Target, a YueH family protein from an unclassified Brevibacillus: MSLKVKKVMLGQVAQHPYNVYIQRVNEEKADIVSIPLLEWSTIIPDDEGSGSLQEIEALHERIRISLERPLFFRDADMLTEKILRWVTHHDD

Starting design, an 89-residue minibinder: EPSVFSEEIIEAAAEALGVELTDDSKLTAVVTEELPNYVISRVEIRVKDKDGNDRTLFIRKLEGNGEELITAYLIDDRTQRPIAEASIN

Structure prediction before any mutation:
Amino acid sequence: MSLKVKKVMLGQVAQHPYNVYIQRVNEEKADIVSIPLLEWSTIIPDDEGSGSLQEIEALHERIRISLERPLFFRDADMLTEKILRWVTHHDD
Amino acid sequence: EPSVFSEEIIEAAAEALGVELTDDSKLTAVVTEELPNYVISRVEIRVKDKDGNDRTLFIRKLEGNGEELITAYLIDDRTQRPIAEASIN
Repeated sequence: MSLKVKKVMLGQVAQHPYNVYIQRVNEEKADIVSIPLLEWSTIIPDDEGSGSLQEIEALHERIRISLERPLFFRDADMLTEKILRWVTHHDD
Repeated sequence: EPSVFSEEIIEAAAEALGVELTDDSKLTAVVTEELPNYVISRVEIRVKDKDGNDRTLFIRKLEGNGEELITAYLIDDRTQRPIAEASIN
């Protein structure tokens, strides 16, 4: 089990980064992604979005829509893209 | 060199969302991200709706395995929220 912390700037708020926590849960074959200051989290199983382009689109949209609860569209869309990159590449 | 989004796709998105592309309509962002199994591209274009309100036409393309999925959103620039969306085939 590993934990990564990523920092992201959001255009809708003050010029300071938010911490995004990515926890690898090997027992569940999934990552938990959380942003405590936004009271937001999700779980992304390894096999979600691993098949067709439609499945990838569905994953993207469910995360973006969930993030739109605390965020405006552009920030939610950008952050979703970064989250998916961080979960699949495990890079910065 | 071809752009990530053809004028035909941009025009189809504008028609689907009921907005007018004018000489003042300007690309405000172009982003492309490569992930292991797909590419995400998006553009933002400032437009006006039929009532003259400022909107942003936001177009996202997801491509991989010889396929592409294009979705367009109309963003209300005052609220920063989508007010319409359409799939572009």

The site was a largely helical face of the target. Its nonpolar side chains included L53 and I56 in one patch and F72 and F73 in another, set among acidic E57, E61, D77 and E81 and basic R64, R74 and R85. The starting binder covered this face with its strands and adjoining loops. All structures and binding effects described here were computed, and only experiments could confirm them.

## Candidate 1: I75F

Swapping I75 for phenylalanine on the binder's fourth strand was predicted to weaken binding greatly. The isoleucine had rested against target F73, and the ring kept that contact while also reaching target R74. Around it, however, binder Q80 lost its backbone hydrogen bond with target F73, and binder F58 and Y73 parted from target D77 and R64, respectively. The larger side chain probably crowded its neighbours, and I75 was retained.

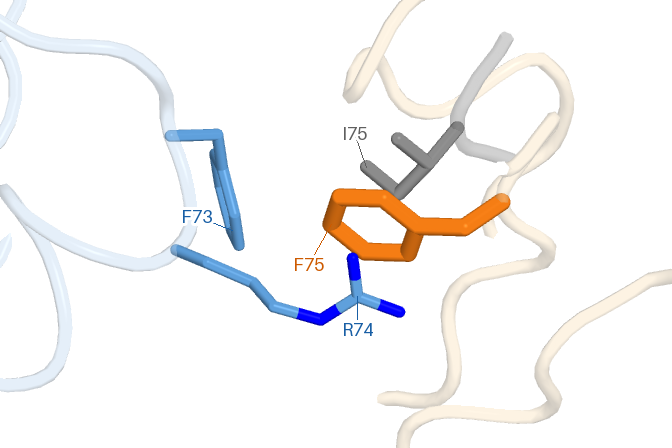
I75F beside target F73 and R74, with the old side chain in gray, the new one in orange and target residues in blue. The close-ups each come from a single predicted structure, whose polar contacts are dashed; some don't hold up in repeat predictions, and the text doesn't count them.

## Candidate 2: Y73F

Y73F, on the same strand, gave a predicted gain. Removing the hydroxyl cost a hydrogen bond to target E61, but the ring still lay against target R64 and F73. A polar group gives up water on entering an interface, and this hydrogen bond may not have repaid that cost. The candidate became the running best.

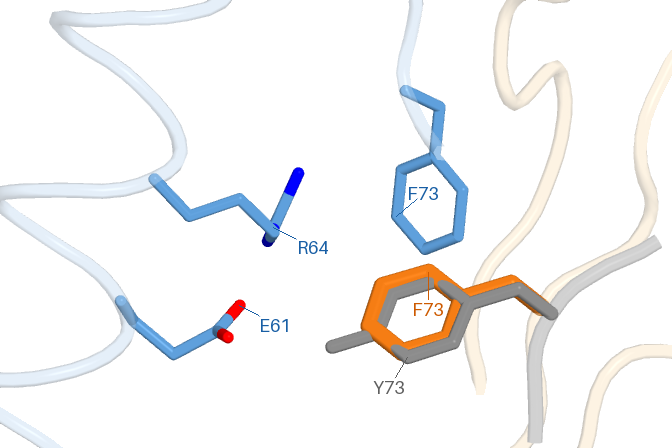
The binder's Y73F swap with target E61, R64 and F73.

## Candidate 3: L69M

The fourth-strand swap L69M was predicted to be neutral. Methionine touched target L53, Q54 and E57 just as leucine had, although binder T71 lost a hydrogen bond to target E57. This surface appeared to accept either a branched or a flexible nonpolar chain of similar size. L69 stayed.

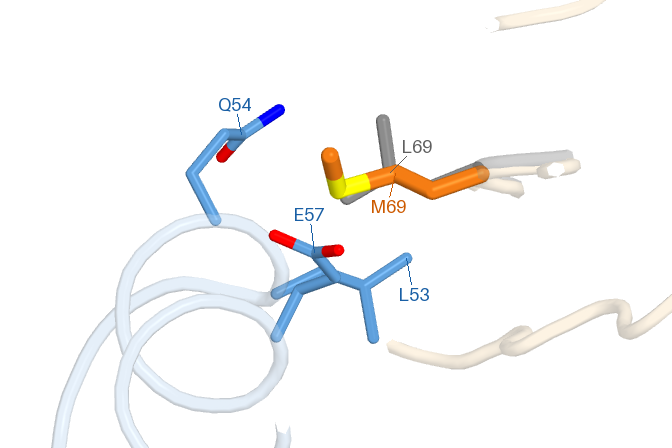
L69M next to target L53, Q54 and E57.

## Candidate 4: L35F, E44D and E63H

With L35F, E44D and E63H on the first, second and third strands, this candidate was expected to be a weaker binder. F35 met the same target residues as leucine: E81, L84 and R85. The shorter D44 preserved the salt bridge to target R74 but no longer lay along it, while position 63 only grazed target L53 in either form. Elsewhere, binder I40 left target E81 and binder L62 reached target I56. The loss could not be assigned to one swap, and none was kept.

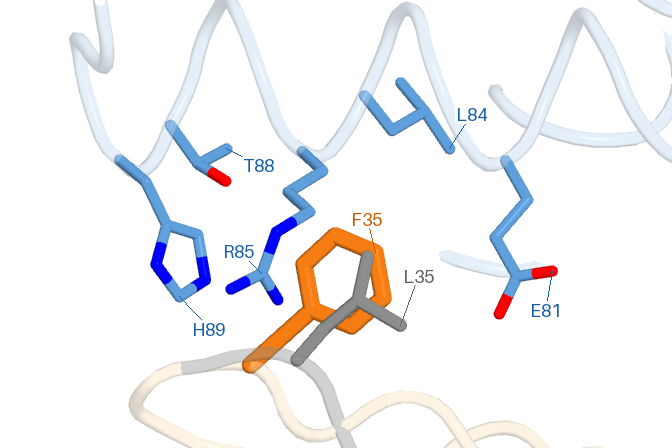
L35F among target E81, L84, R85, T88 and H89.

## Candidate 5: R42M, T71V and F73Y

Combining R42M on the second strand with T71V and F73Y on the fourth produced a large predicted loss. Binder R42 had formed salt bridges with target D77 and E81 and a hydrogen bond to the D77 backbone, whereas uncharged methionine scarcely reached D77. V71 lacked the hydroxyl that had bonded to target E57, and the restored tyrosine hydrogen-bonded to target E61 and R64.

Undoing Y73F probably contributed, and removing polar partners from the target's acids may have added to the cost, but the shares were not separable. The running best was unchanged.

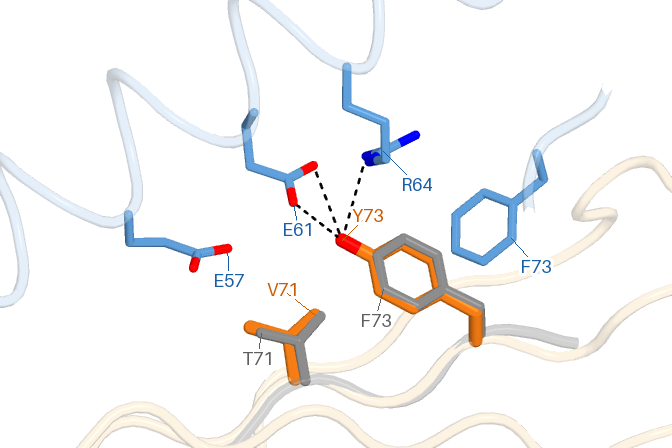
Binder swaps F73Y and T71V with target E57, E61, R64 and F73.

## Candidate 6: G64K

G64K, on the third strand, was predicted to strengthen binding. Glycine, having no side chain, had made only slight contact with target L53. Lysine extended along target I56 and donated a hydrogen bond to the backbone of target G51. Its long carbon chain and polar tip plausibly suited a spot where a nonpolar helix surface adjoined a loop. The new running best carried Y73F and G64K.

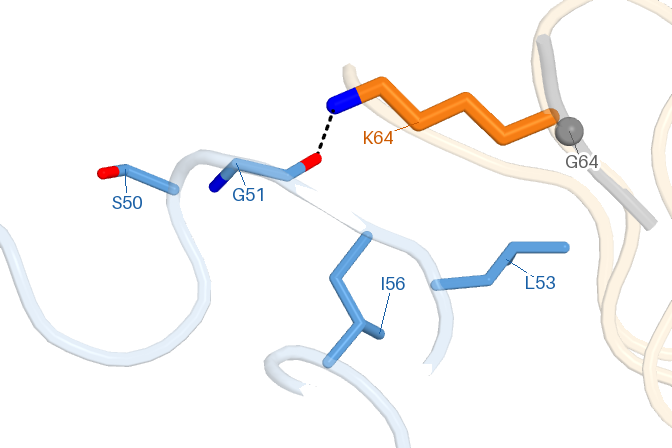
G64K near target S50, G51, L53 and I56.

## Candidate 7: L35F

Made alone, the first-strand swap L35F was predicted to be deleterious. Both side chains sat against target L84 and R85, so the ring brought no new partner. Meanwhile, binder P36 lost touch with target H89, and hydrogen bonds from binder R42 to the target D77 backbone and from binder R60 to target H60 disappeared. The extra bulk may have shifted the strands on the target, and the swap was dropped.

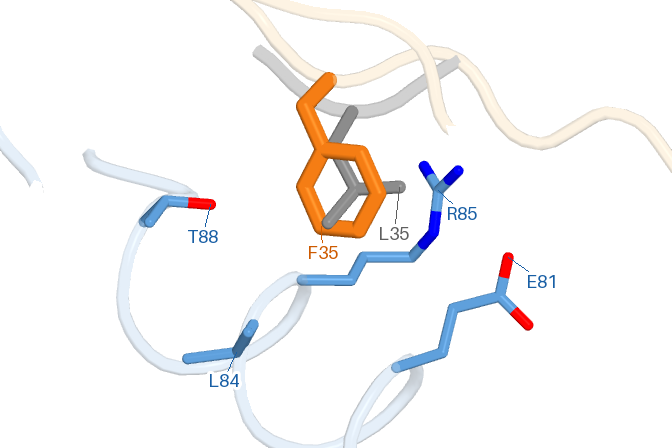
L35F facing target E81, L84, R85 and T88.

## Candidate 8: E33S

E33S, also on the first strand, left predicted binding about the same. The glutamate had made a salt bridge with target R85 but also pressed close to the like charge of target E81. Serine gave up both and hydrogen-bonded to E81 instead. The lost attraction and the relieved repulsion may have roughly cancelled. The running best kept E33.

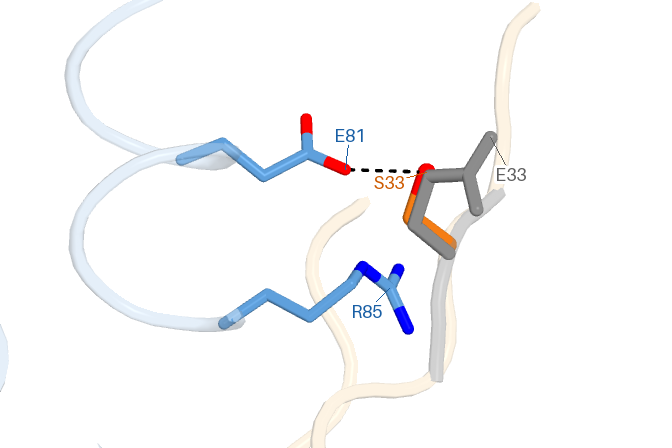
E33S alongside target E81 and R85.

## Candidate 9: Y38Q

Replacing Y38 with glutamine on the second strand was expected to make a much weaker binder. The tyrosine had leaned on target I56, which the smaller, polar glutamine hardly reached. Binder L35 also separated from target L84, and binder R42 lost its salt bridge and hydrogen bond to target D77. The ring seemed both to cover nonpolar surface and to help seat the neighbouring residues, and it was retained.

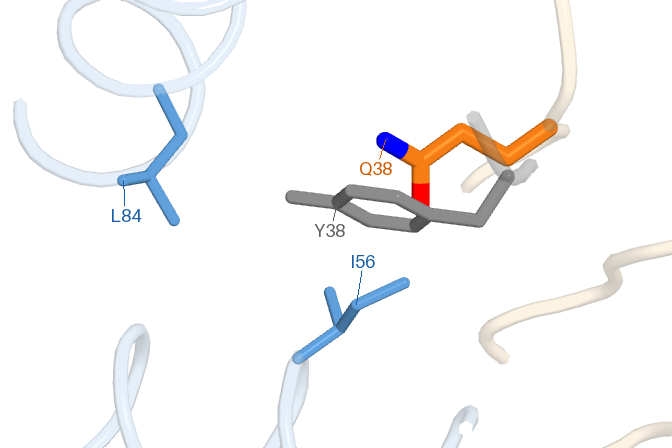
Y38Q with target I56 and L84.

## Candidate 10: E33S, R42K and E67K

Together, E33S, R42K and E67K brought no appreciable predicted change. S33 again hydrogen-bonded to target E81. On the second strand, K42 maintained the salt bridges to target D77 and E81, though not arginine's bond to the D77 backbone or its close fit against E81. Position 67, on the fourth strand, remained at the fringe of target L53. In this combination, a positive charge at 42 appeared sufficient, but the swaps were not carried forward.

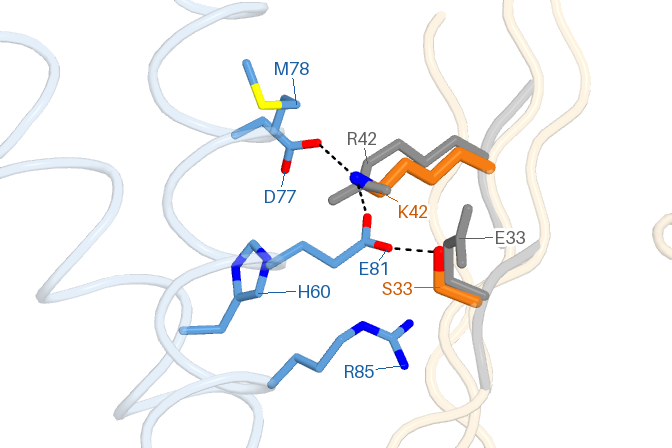
R42K and E33S opposite target H60, D77, M78, E81 and R85.

## Candidate 11: Y38L

Y38L resulted in a predicted loss, milder than that from glutamine. Leucine preserved the contact with target I56, yet binder R42, on the same strand, again lost its salt bridge and hydrogen bond to target D77. Nonpolar character apparently replaced part of what tyrosine offered, with the rest perhaps depending on the ring's size or shape. Y38 remained.

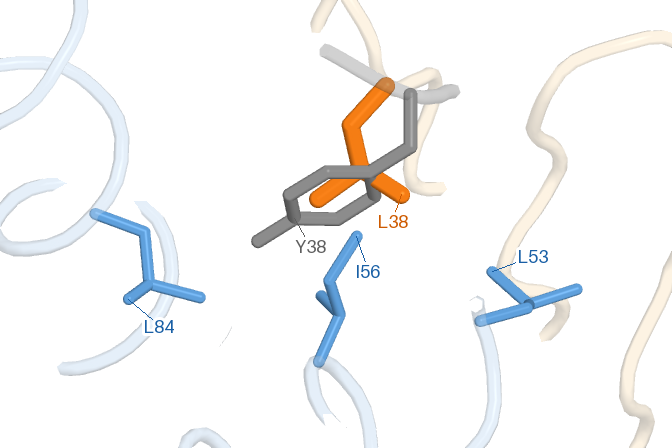
Y38L beside target L53, I56 and L84.

## Candidate 12: F73V

The binder's fourth-strand swap F73V was predicted to weaken binding sharply. Valine still touched target F73 but fell short of target R64. Binder R60 lost its salt bridge to target E61 and its hydrogen bond to target H60, and binder R42 let go of the target D77 backbone. A new contact between binder I75 and target R74 did not compensate. The ring probably filled space that supported the surrounding polar network, and it stayed.

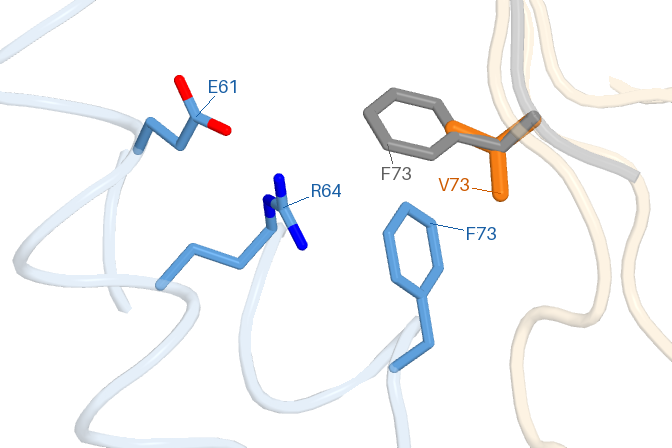
The binder's F73V swap with target E61, R64 and F73.

## Candidate 13: E33S, E34K and Q80L

A candidate bearing E33S and E34K on the first strand and Q80L in a loop was expected to be a stronger binder. S33 hydrogen-bonded to target E81, and position 34 kept its backbone hydrogen bond to target R85. L80 gave up glutamine's hydrogen bonds to target R74 and the target F73 backbone, staying against target F72 and adding target Q12. Binder P36 moved off target H89.

Since E33S alone had been neutral, E34K, Q80L or the combination probably supplied the gain. Leucine could suit the aromatic F72, and a less negative first strand could suit the target's acids. All three swaps entered the running best.

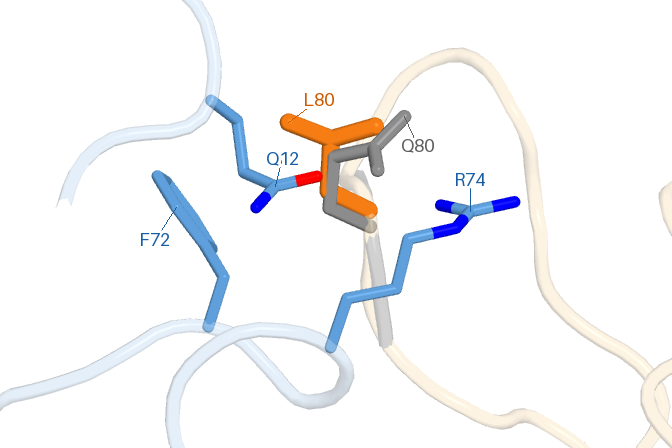
Q80L near target Q12, F72 and R74.

## Candidate 14: E63S, T79G and L80K

E63S on the third strand, with T79G and L80K in the loop, was predicted to be neutral. Positions 63 and 79 only skimmed target L53 and F72, respectively, before and after. K80 left target Q12 but held F72 and regained the backbone hydrogen bond with target F73.

Binder R81 exchanged contact with target F72 for a salt bridge to target E68, and binder P36 reached target T88, while binder T56 and F58 lost links to target R74 and D77. These exchanges apparently balanced out, and the swaps were set aside.

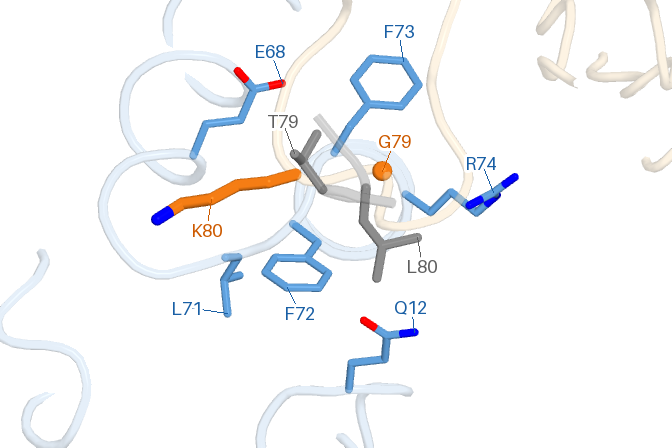
L80K and T79G with target Q12, E68, L71, F72, F73 and R74.

## Candidate 15: L35F

On the updated running best, L35F was once more predicted to be deleterious. The ring added target H60 to leucine's contacts with E81, L84 and R85, and binder Y38 engaged H60 too. However, binder I40 lost target E81, and hydrogen bonds from binder R42 to the target D77 backbone and from binder T56 to target R74 broke. The local gains seemed to come at the expense of the wider fit, so leucine was kept.

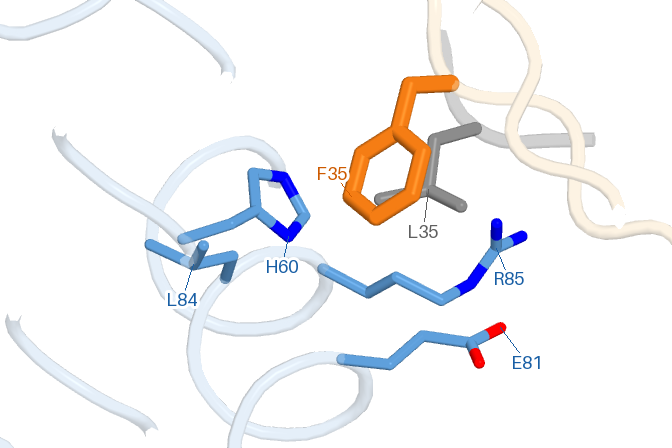
L35F amid target H60, E81, L84 and R85.

## Candidate 16: R42S

R42S, on the second strand, was predicted to weaken binding. Short, uncharged serine retained none of arginine's bonds to target D77 and E81. The binder was also modelled in a different placement, with S42 just brushing target S34. This suggested that the charge pairing helped position the binder, although the rearrangement made a purely local explanation uncertain. R42 was retained.

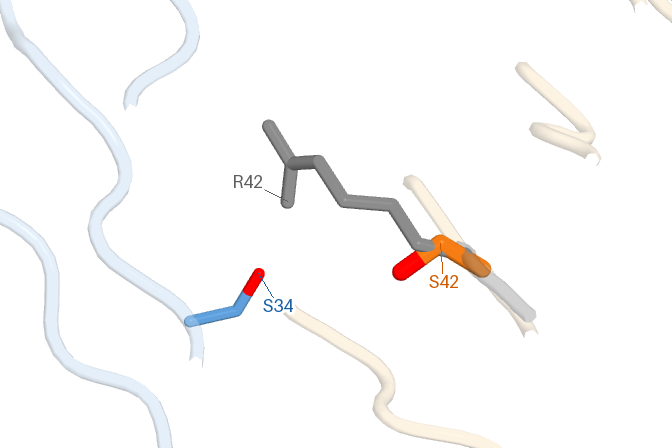
R42S near target S34, with the old binder superimposed on the new placement.

## The resulting design

Candidate 13 was the best overall. With E33S, E34K, G64K, Y73F and Q80L, it was expected to be a much stronger binder than the starting design, and its interface was modelled with confidence.

Final sequence: EPSVFSEEIIEAAAEALGVELTDDSKLTAVVTSKLPNYVISRVEIRVKDKDGNDRTLFIRKLEKNGEELITAFLIDDRTLRPIAEASIN

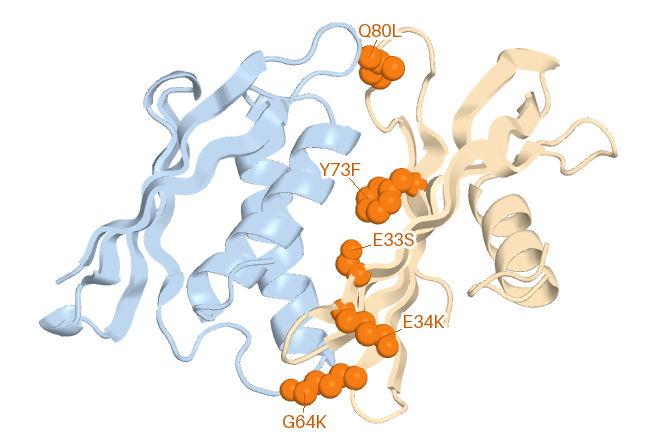
The whole final complex, with the target in pale blue, the binder in pale orange and side chains that differ from the start as orange spheres.

## What the predictions favored

The predictions favored long, positive side chains opposite the target's acids. Binder R42 paired with target D77 and E81, with lysine tolerated in one combination. Binder R60, never varied, bridged target E57, E61 and D77. Aromatic rings were preferred at binder 38, where tyrosine covered target I56, and at binder 73, where phenylalanine met target R64 and F73 and outperformed both tyrosine and valine.

Around these positions, the models favored lysine at binder 64, within reach of the target G51 backbone, and accepted leucine or methionine at binder 69. Binder S33, K34 and L80 were beneficial as a set, with no proof that any one was required. The predictions argued against shrinking the rings at 38 and 73, removing the charge at 42, or enlarging the aliphatic L35 and I75 to phenylalanine, which cost contacts elsewhere even when it added them locally.